Editing a nanobody against a Parcubacteria trigger factor domain

The target is a trigger factor C-terminal domain-containing protein from the Parcubacteria group: MSQKEVIQQFVDELIKQASLDDLPGELLDEQKKNLLAEVERRLGLAVARHLEGEDLDELSRLLETEDIETETLLEFFRSKVANFDELVKETLTKFATEFLQSFPAEIKV

The starting binder is a nanobody (VHH): EVQLVESGGGLVQPGGSLRLSCAASGRYFEEYIAGWFRQAPGKGRELVASITGIGRNTYYPDSVEGRFTISRDNAKRMVYLQMNSLRAEDTAVYYCAALGLGFLRGAKRYWGQGTQVTVSS

Folding the sequences together gives this model.
């Protein structure tokens, strides 16, 4: 399962757990888009905190080309972050906990 | 989306000092890696300092280490470059940059318009 598929399934599950899956289609699509953007931001931040001086210089050189490929960037992250998959899992778990605590149990009701 | 505006450039004698400022706008500035690049005539841009958002980890290439200091004030959305012991070879246009990691959405680098620093007798 690709990282993209993992994150999409995670967002879909959060929508269900927060009882937001009954929203009208336009509002549901907007919520999924916003949630995906927030998850992506949190994952990017988690990775950035594990980068050190030489890693930042190397990353800056990779980004001198416009529109670096997503797979190239992920390979760089995996090479620099020990236990990368665990970092992703921990970040998603923490995000889910914080997200669900912000919604009342009866938000649909 | 981040917008960056530099200030503080100018003419200075060798051995002198300048402090560059970069005002940032946009949500989540405190999460971006910030940096300063410089570009001398006929050369590519080179990184001269970077600083992470919350962790405050810094990086300097050998050419400026010990002379330049990057700092940031996340509450004011400011990034600073203190340049001491300036040399003629430090003459360049200095650019503020911000780097946002979007994970699967890639990475985005934002540039200011640049500020000229000239070190001359």
């Amino acid at each position: 399962m690709s990282q993209k598929e993992v994150i999409q399934q995670f967002v879909d599950e959060l929508i269900k757990q927060a009882s937001l899956d009954d929203l009208p289609g336009e509002l549901l699509d907007e919520q999924k888009k916003n949630l995906l953007a927030e998850v992506e931001r949190r994952l990017g931040l988690a990775v950035a905190r594990h980068l050190e001086g030489e890693d930042l210089d190397e990353l800056s050189r990779l980004l001198e080309t416009e529109d670096i490929e997503t797979e190239t960037l992920l390979e760089f992250f995996r090479s620099k972050v020990a236990n990368f998959d665990e970092l992703v899992k921990e970040t998603l778990t923490k995000f889910a906990t914080e997200f669900l605590q912000s919604f009342p149990a009866e938000i649909k009701v | 989306e981040v917008q960056l505006v530099e200030s503080g450039g100018g003419l200075v004698q060798p051995g002198g000092s300048l402090r560059l400022s970069c005002a940032a706008s946009g949500r989540y500035f405190e999460e971006y890696i910030a940096g300063w690049f410089r570009q001398a005539p006929g050369k590519g841009r080179e990184l001269v300092a970077s600083i992470t958002g919350i962790g405050r980890n810094t990086y300097y290439p050998d050419s400026v280490e010990g002379r330049f200091t990057i700092s940031r004030d996340n509450a004011k959305r400011m990034v600073y470059l203190q340049m001491n012991s300036l040399r003629a070879e430090d003459t360049a246009v200095y650019y503020c940059a911000a780097l946002g990691l979007g994970f699967l959405r890639g990475a985005k680098r934002y540039w200011g318009q640049g500020t000229q620093v000239t070190v001359s007798s």

The site is a mostly helical surface of the target, where nonpolar residues such as I7, L43, V47, L56 and F77 mix with charged ones such as E40, R41 and R49. Residues are numbered sequentially along each chain, without an antibody numbering scheme. All structures and binding effects here are computed, not measured. Each mutant is made from the best design so far, called the parent, and compared with it. Edits are always in the binder, whose variable loops are CDR1, CDR2 and CDR3.

The first mutant combines G102R and G106Y in CDR3 and is expected to be a weaker binder. Both edits put large side chains in place of flexible glycines. Neither the starting design nor the mutant has a reliable modelled position on the target, so contacts cannot explain the difference.

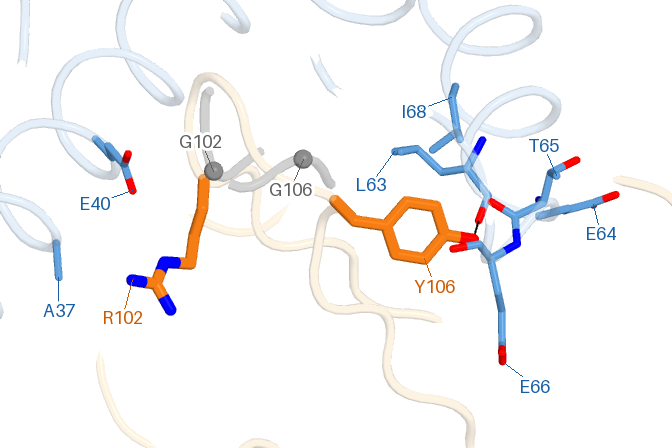
G102R and G106Y near target A37, E40, L63 and E64, with old side chains in gray, new ones in orange and target residues in blue. The close-ups each come from a single predicted structure, whose polar contacts are dashed; the discussion ignores those that don't recur across predictions.

With Y28N in CDR1 and T52W in CDR2, a weaker binder is expected. One position loses an aromatic ring while the other gains a bulky one, and the placement stays uncertain.

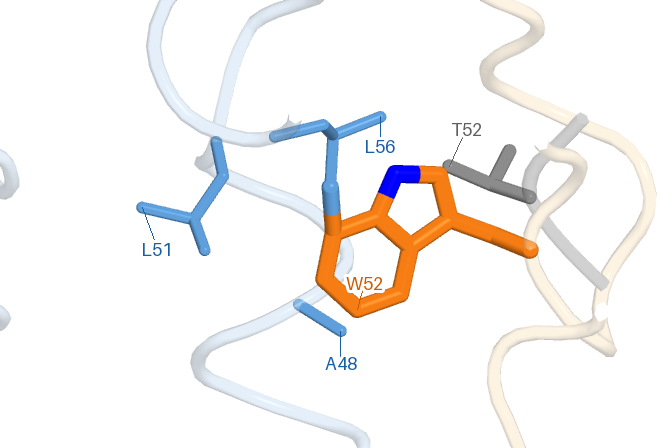
T52W with target A48, L51 and L56.

Y28F in CDR1 and L101D in CDR3 give a mutant that is expected to bind more weakly. The edits remove a hydroxyl and make a nonpolar side chain acidic. Without a dependable pose, neither can be tied to an interaction.

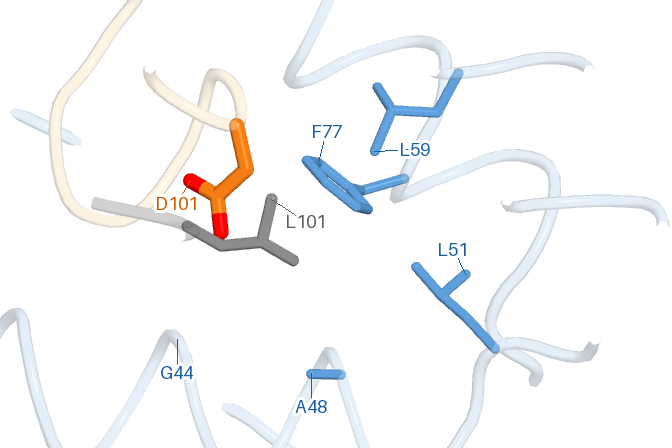
L101D with target G44, A48, L59 and F77.

Pairing Y28W in CDR1 with F103Y in CDR3 is expected to yield a weaker binder. Both positions remain aromatic, one larger and the other more polar, and the binding mode remains unresolved.

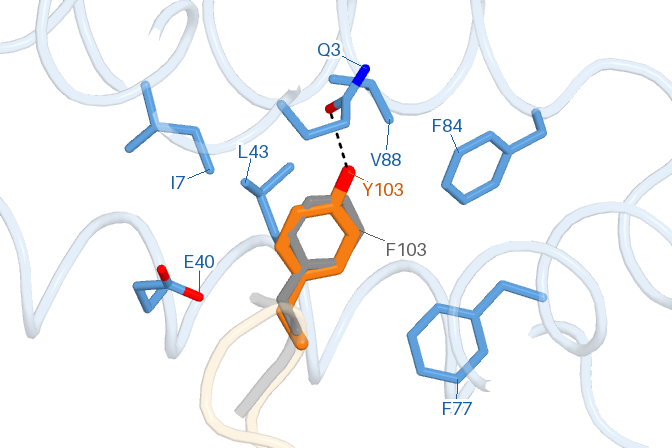
F103Y with target I7, E40, L43 and F84.

The mutant carrying I54V in CDR2 and G102P in CDR3 is expected to be a weaker binder. Valine trims a side chain and proline stiffens the backbone, but no well-defined complex emerges.

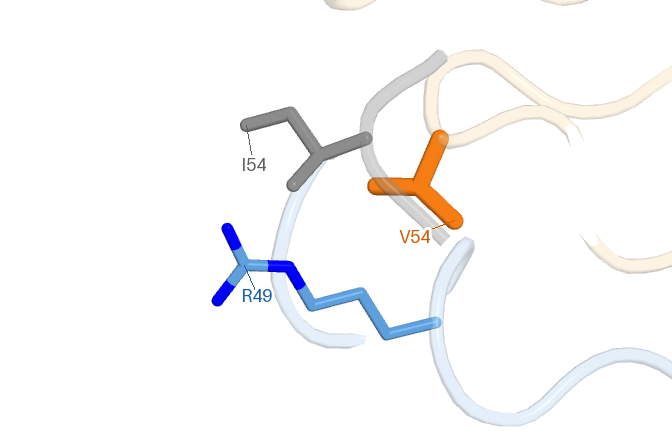
I54V with target R49.

For Y28K in CDR1 with G106F in CDR3, the prediction is weaker binding. The added positive charge and the relocated aromatic bulk leave the pose in doubt. The starting design is still the parent.

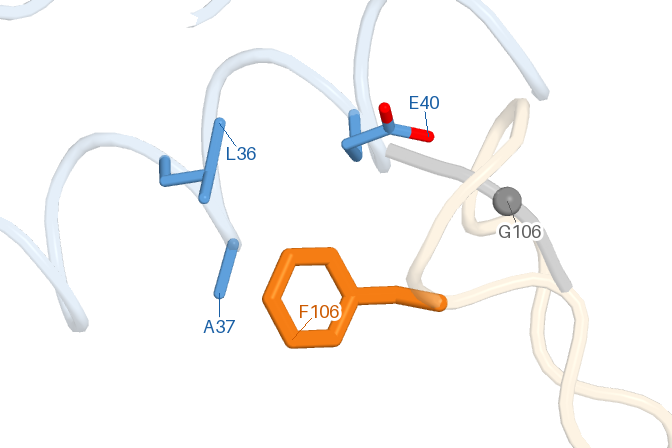
G106F with target L36, A37 and E40, the old binder laid onto the new pose.

I54D in CDR2 and G102R in CDR3 together are expected to make a stronger binder. The nanobody now takes up a credible position, with its R102 resting against target R41 and its D54 grazing target R49. An aspartate near an arginine is electrostatically reasonable, though no salt bridge appears. G102R was also in the first mutant, with a different partner and the opposite outcome, so neither edit can be credited alone. Both are carried forward in the new parent.

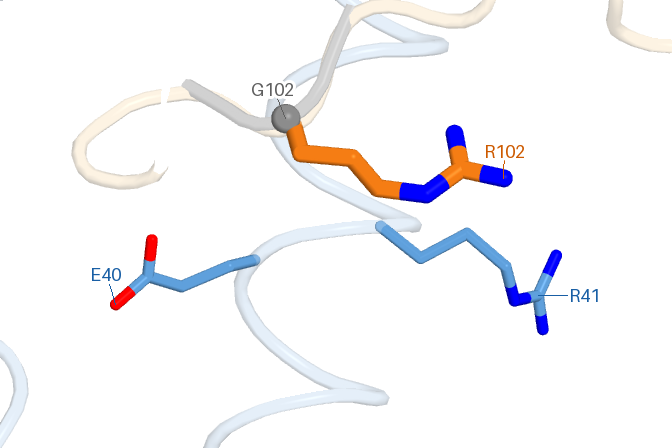
G102R with target E40 and R41.

R102Y and F103I change neighboring CDR3 residues, and a much weaker binder is expected. In the parent, R102 lies against target R41, while F103 nestles among target I7, E40, L43, V47 and F84. The mutant has no reliable pose. Isoleucine may fill that largely nonpolar pocket less well than a flat ring, although losing the arginine could matter too.

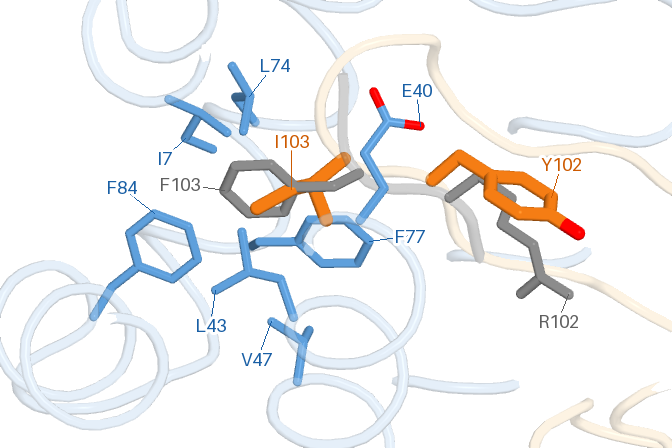
R102Y and F103I with target I7, E40, L43, V47 and F84.

G106Y alone, in CDR3, is expected to be a far weaker binder. The parent's glycine only brushes target L73, and with tyrosine the pose becomes uncertain. The loop probably needs the small size or backbone freedom of glycine here, which would also fit the earlier mutants carrying Y106 or F106.

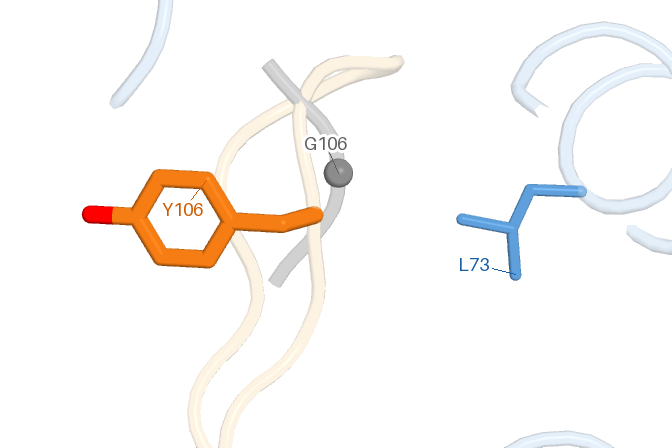
G106Y with target L73.

Combining L101Q and L104F in CDR3 gives what is expected to be a much weaker binder. The parent's L101 sits against target G44, A48, L59 and F77. Its L104 contacts target Q3, K4, T70 and L74, with backbone hydrogen bonds to target E40 and T70. No dependable pose survives the edits. A polar amide may suit the first patch poorly, and a ring may crowd the second, but the two effects cannot be separated.

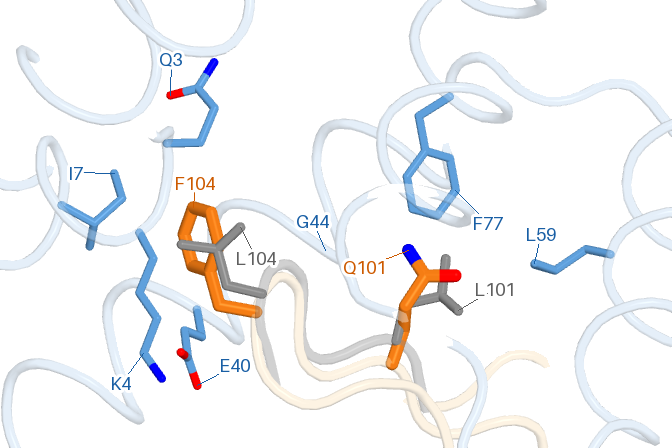
L101Q and L104F with target Q3, K4, G44, L59 and F77.

R105K, in CDR3, is expected to make the nanobody a far weaker binder. The parent's arginine packs against target E40 and forms a salt bridge with it, whereas the lysine mutant cannot be placed with confidence. Since the charge is unchanged, the shape of the side chain or the way it packs seems to matter.

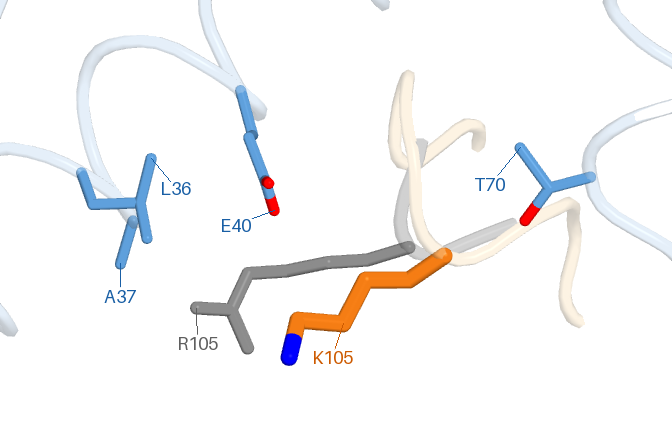
R105K with target L36, A37, E40 and T70.

The CDR3 pair G100E and R105L is expected to be a stronger binder. L105 gives up the salt bridge but still leans on target E40. E100 lightly touches target R41, where glycine made no lasting contact. Elsewhere, binder A107 gains contact with target L63, and binder R109 a hydrogen bond to target S60, suggesting that the loop settles differently. The salt bridge appears dispensable, at least alongside E100. Both edits pass into the new parent, with their separate contributions unknown.

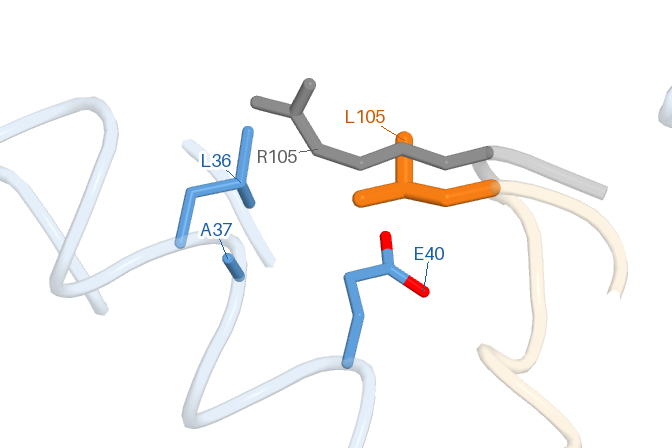
R105L with target L36, A37 and E40.

With S50K in CDR2 and L105K in CDR3, a much weaker binder is expected. In the parent, S50 just reaches target L56 and L105 rests on target E40. The mutant loses its defined pose. Lysine at 105 has now accompanied a large predicted loss twice, despite the nearby glutamate, though a long charged side chain beside target L56 could also be responsible here.

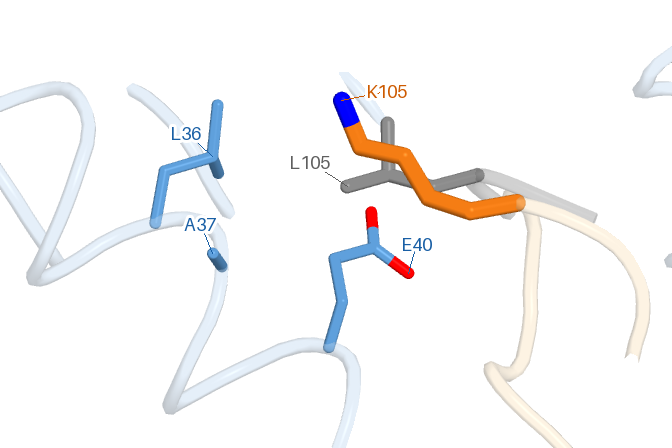
L105K with target L36, A37 and E40.

The single edit L99D, at the start of CDR3, is expected to produce a much stronger binder. Leucine and aspartate both contact target L63, so the local contact does not explain the gain. Other residues fit more closely: binder S50 now packs against target L56, and binder L101 against target F77. The shorter, charged side chain may let the loop seat better. This mutant becomes the parent.

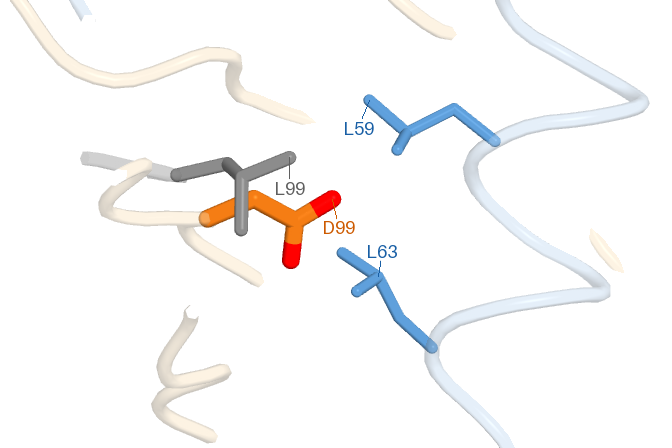
L99D with target L59 and L63.

N57Q, in CDR2, is expected to leave binding about unchanged. The asparagine hydrogen bonds to the backbone of target R49 and L51 and lies against target E52. Glutamine keeps the E52 contact and bonds to the backbone of target G53 instead. The longer amide apparently finds a comparable partner in the same target loop. The parent keeps N57.

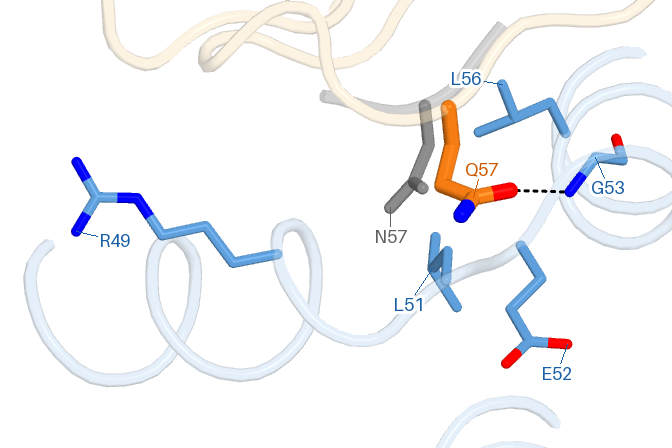
N57Q with target R49, L51, E52 and G53.

N57F, at the same CDR2 position, is expected to be a weaker binder. Phenylalanine still touches target E52, but its ring cannot replace the hydrogen bonds to the backbone of target R49 and L51. Taken with the glutamine result, this suggests that the position benefits from an amide that can bond to exposed backbone.

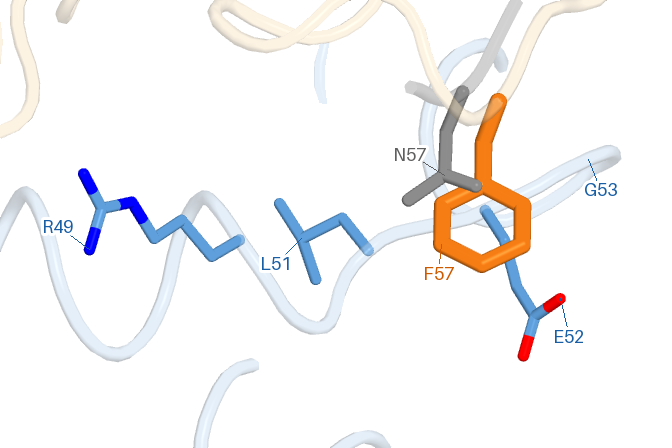
N57F with target R49, L51, E52 and G53.

R102M and A107V, both in CDR3, are expected to give a far weaker binder. In this parent, R102 only skims target E40, and A107 makes slight contact with target L63 and L73. Such light contacts do little to explain why the mutant has no reliable pose. The lost charge or the branched valine might disturb the shape of the loop.

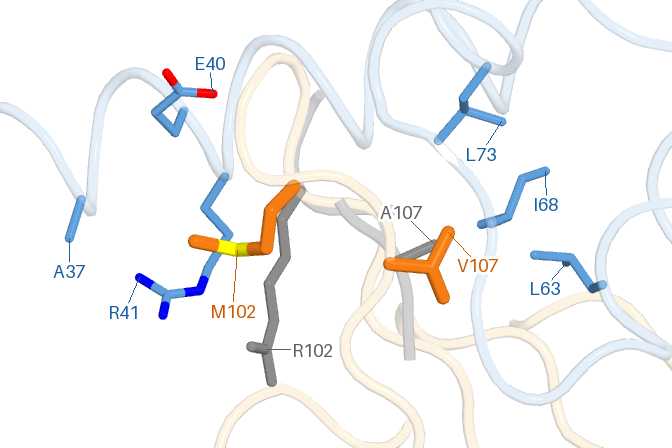
R102M and A107V with target E40, R41, L63 and L73.

For Y59E in CDR2 with A107F in CDR3, the expectation is a much weaker binder. The parent's Y59 spreads across target G53, E54, L56 and D57, while its A107 sits at the edge of target L63 and L73. The mutant's placement is uncertain. Glutamate removes the ring and brings negative charge toward two acidic residues, and phenylalanine may be too large for the alanine's place. Either could account for the loss.

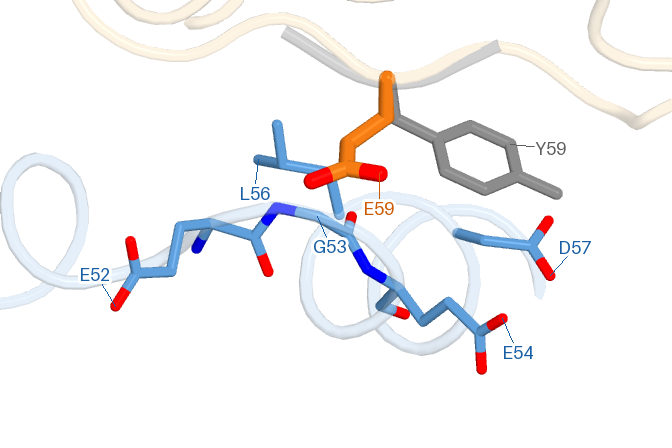
Y59E with target E52, G53, E54, L56 and D57, the mutant laid onto the parent's pose.

R102I and F103W in CDR3 are expected to make a much weaker binder. Isoleucine grazes target E40 just as arginine does. Tryptophan keeps the phenylalanine's contacts with target E40, L43, V47 and F84, but trades target Q3, I7 and F77 for L74 and V88. The larger ring seems to sit differently in the pocket, although the change at 102 may share responsibility.

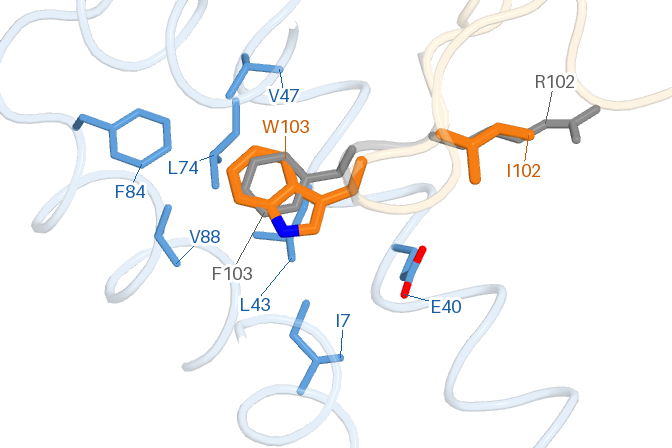
R102I and F103W with target I7, E40, L43, L74, F84 and V88.

The best design overall is the L99D mutant, which carries I54D, L99D, G100E, G102R and R105L. It has a confidently modelled interface and is expected to be a much stronger binder than the starting nanobody.

Its sequence is: EVQLVESGGGLVQPGGSLRLSCAASGRYFEEYIAGWFRQAPGKGRELVASITGDGRNTYYPDSVEGRFTISRDNAKRMVYLQMNSLRAEDTAVYYCAADELRFLLGAKRYWGQGTQVTVSS

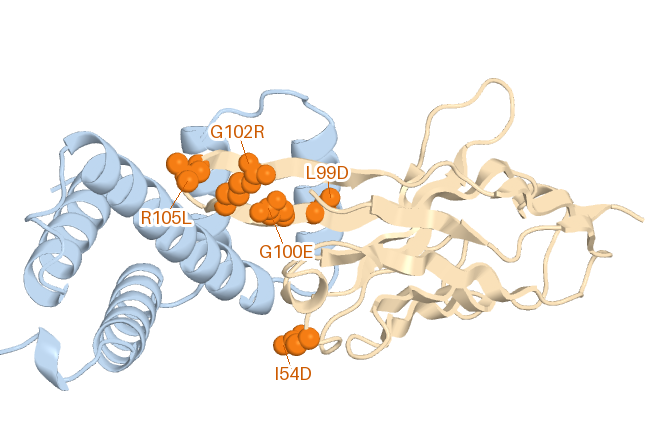
The final complex, with the target in pale blue, the binder in pale orange and the side chains that differ from the start as orange spheres.

The predictions favor a binder with a nonpolar stretch of CDR3 set among the target's helices. Binder L101 covers target G44, A48, L59 and F77, and binder F103 fills the pocket lined by target I7, L43, V47, F77 and F84. Binder L104 packs against target Q3, K4, I7, T70 and L74 while making backbone hydrogen bonds to target E40 and T70. Every mutant that changes one of these three is predicted to bind more weakly, though each carries a second edit.

Around that core, the modelled interface has binder L105 against target E40, binder D99 beside target L63, and binder R109 hydrogen bonded to target S60. In CDR1, Y28 rests on target R41 and E31 forms a salt bridge with it. Binder I33, S50, T52 and Y59 gather around target L56, and binder position 57 does best with an amide that can reach the backbone of the target's loop.

The predictions favor aspartate over leucine at binder position 99, and disfavor lysine at 105, an aromatic ring at 57 and bulk in place of G106. With less certainty, because the edits come in pairs, they also favor keeping the binder's R102, a small residue at 107 and no acid at 59, where the target is itself acidic.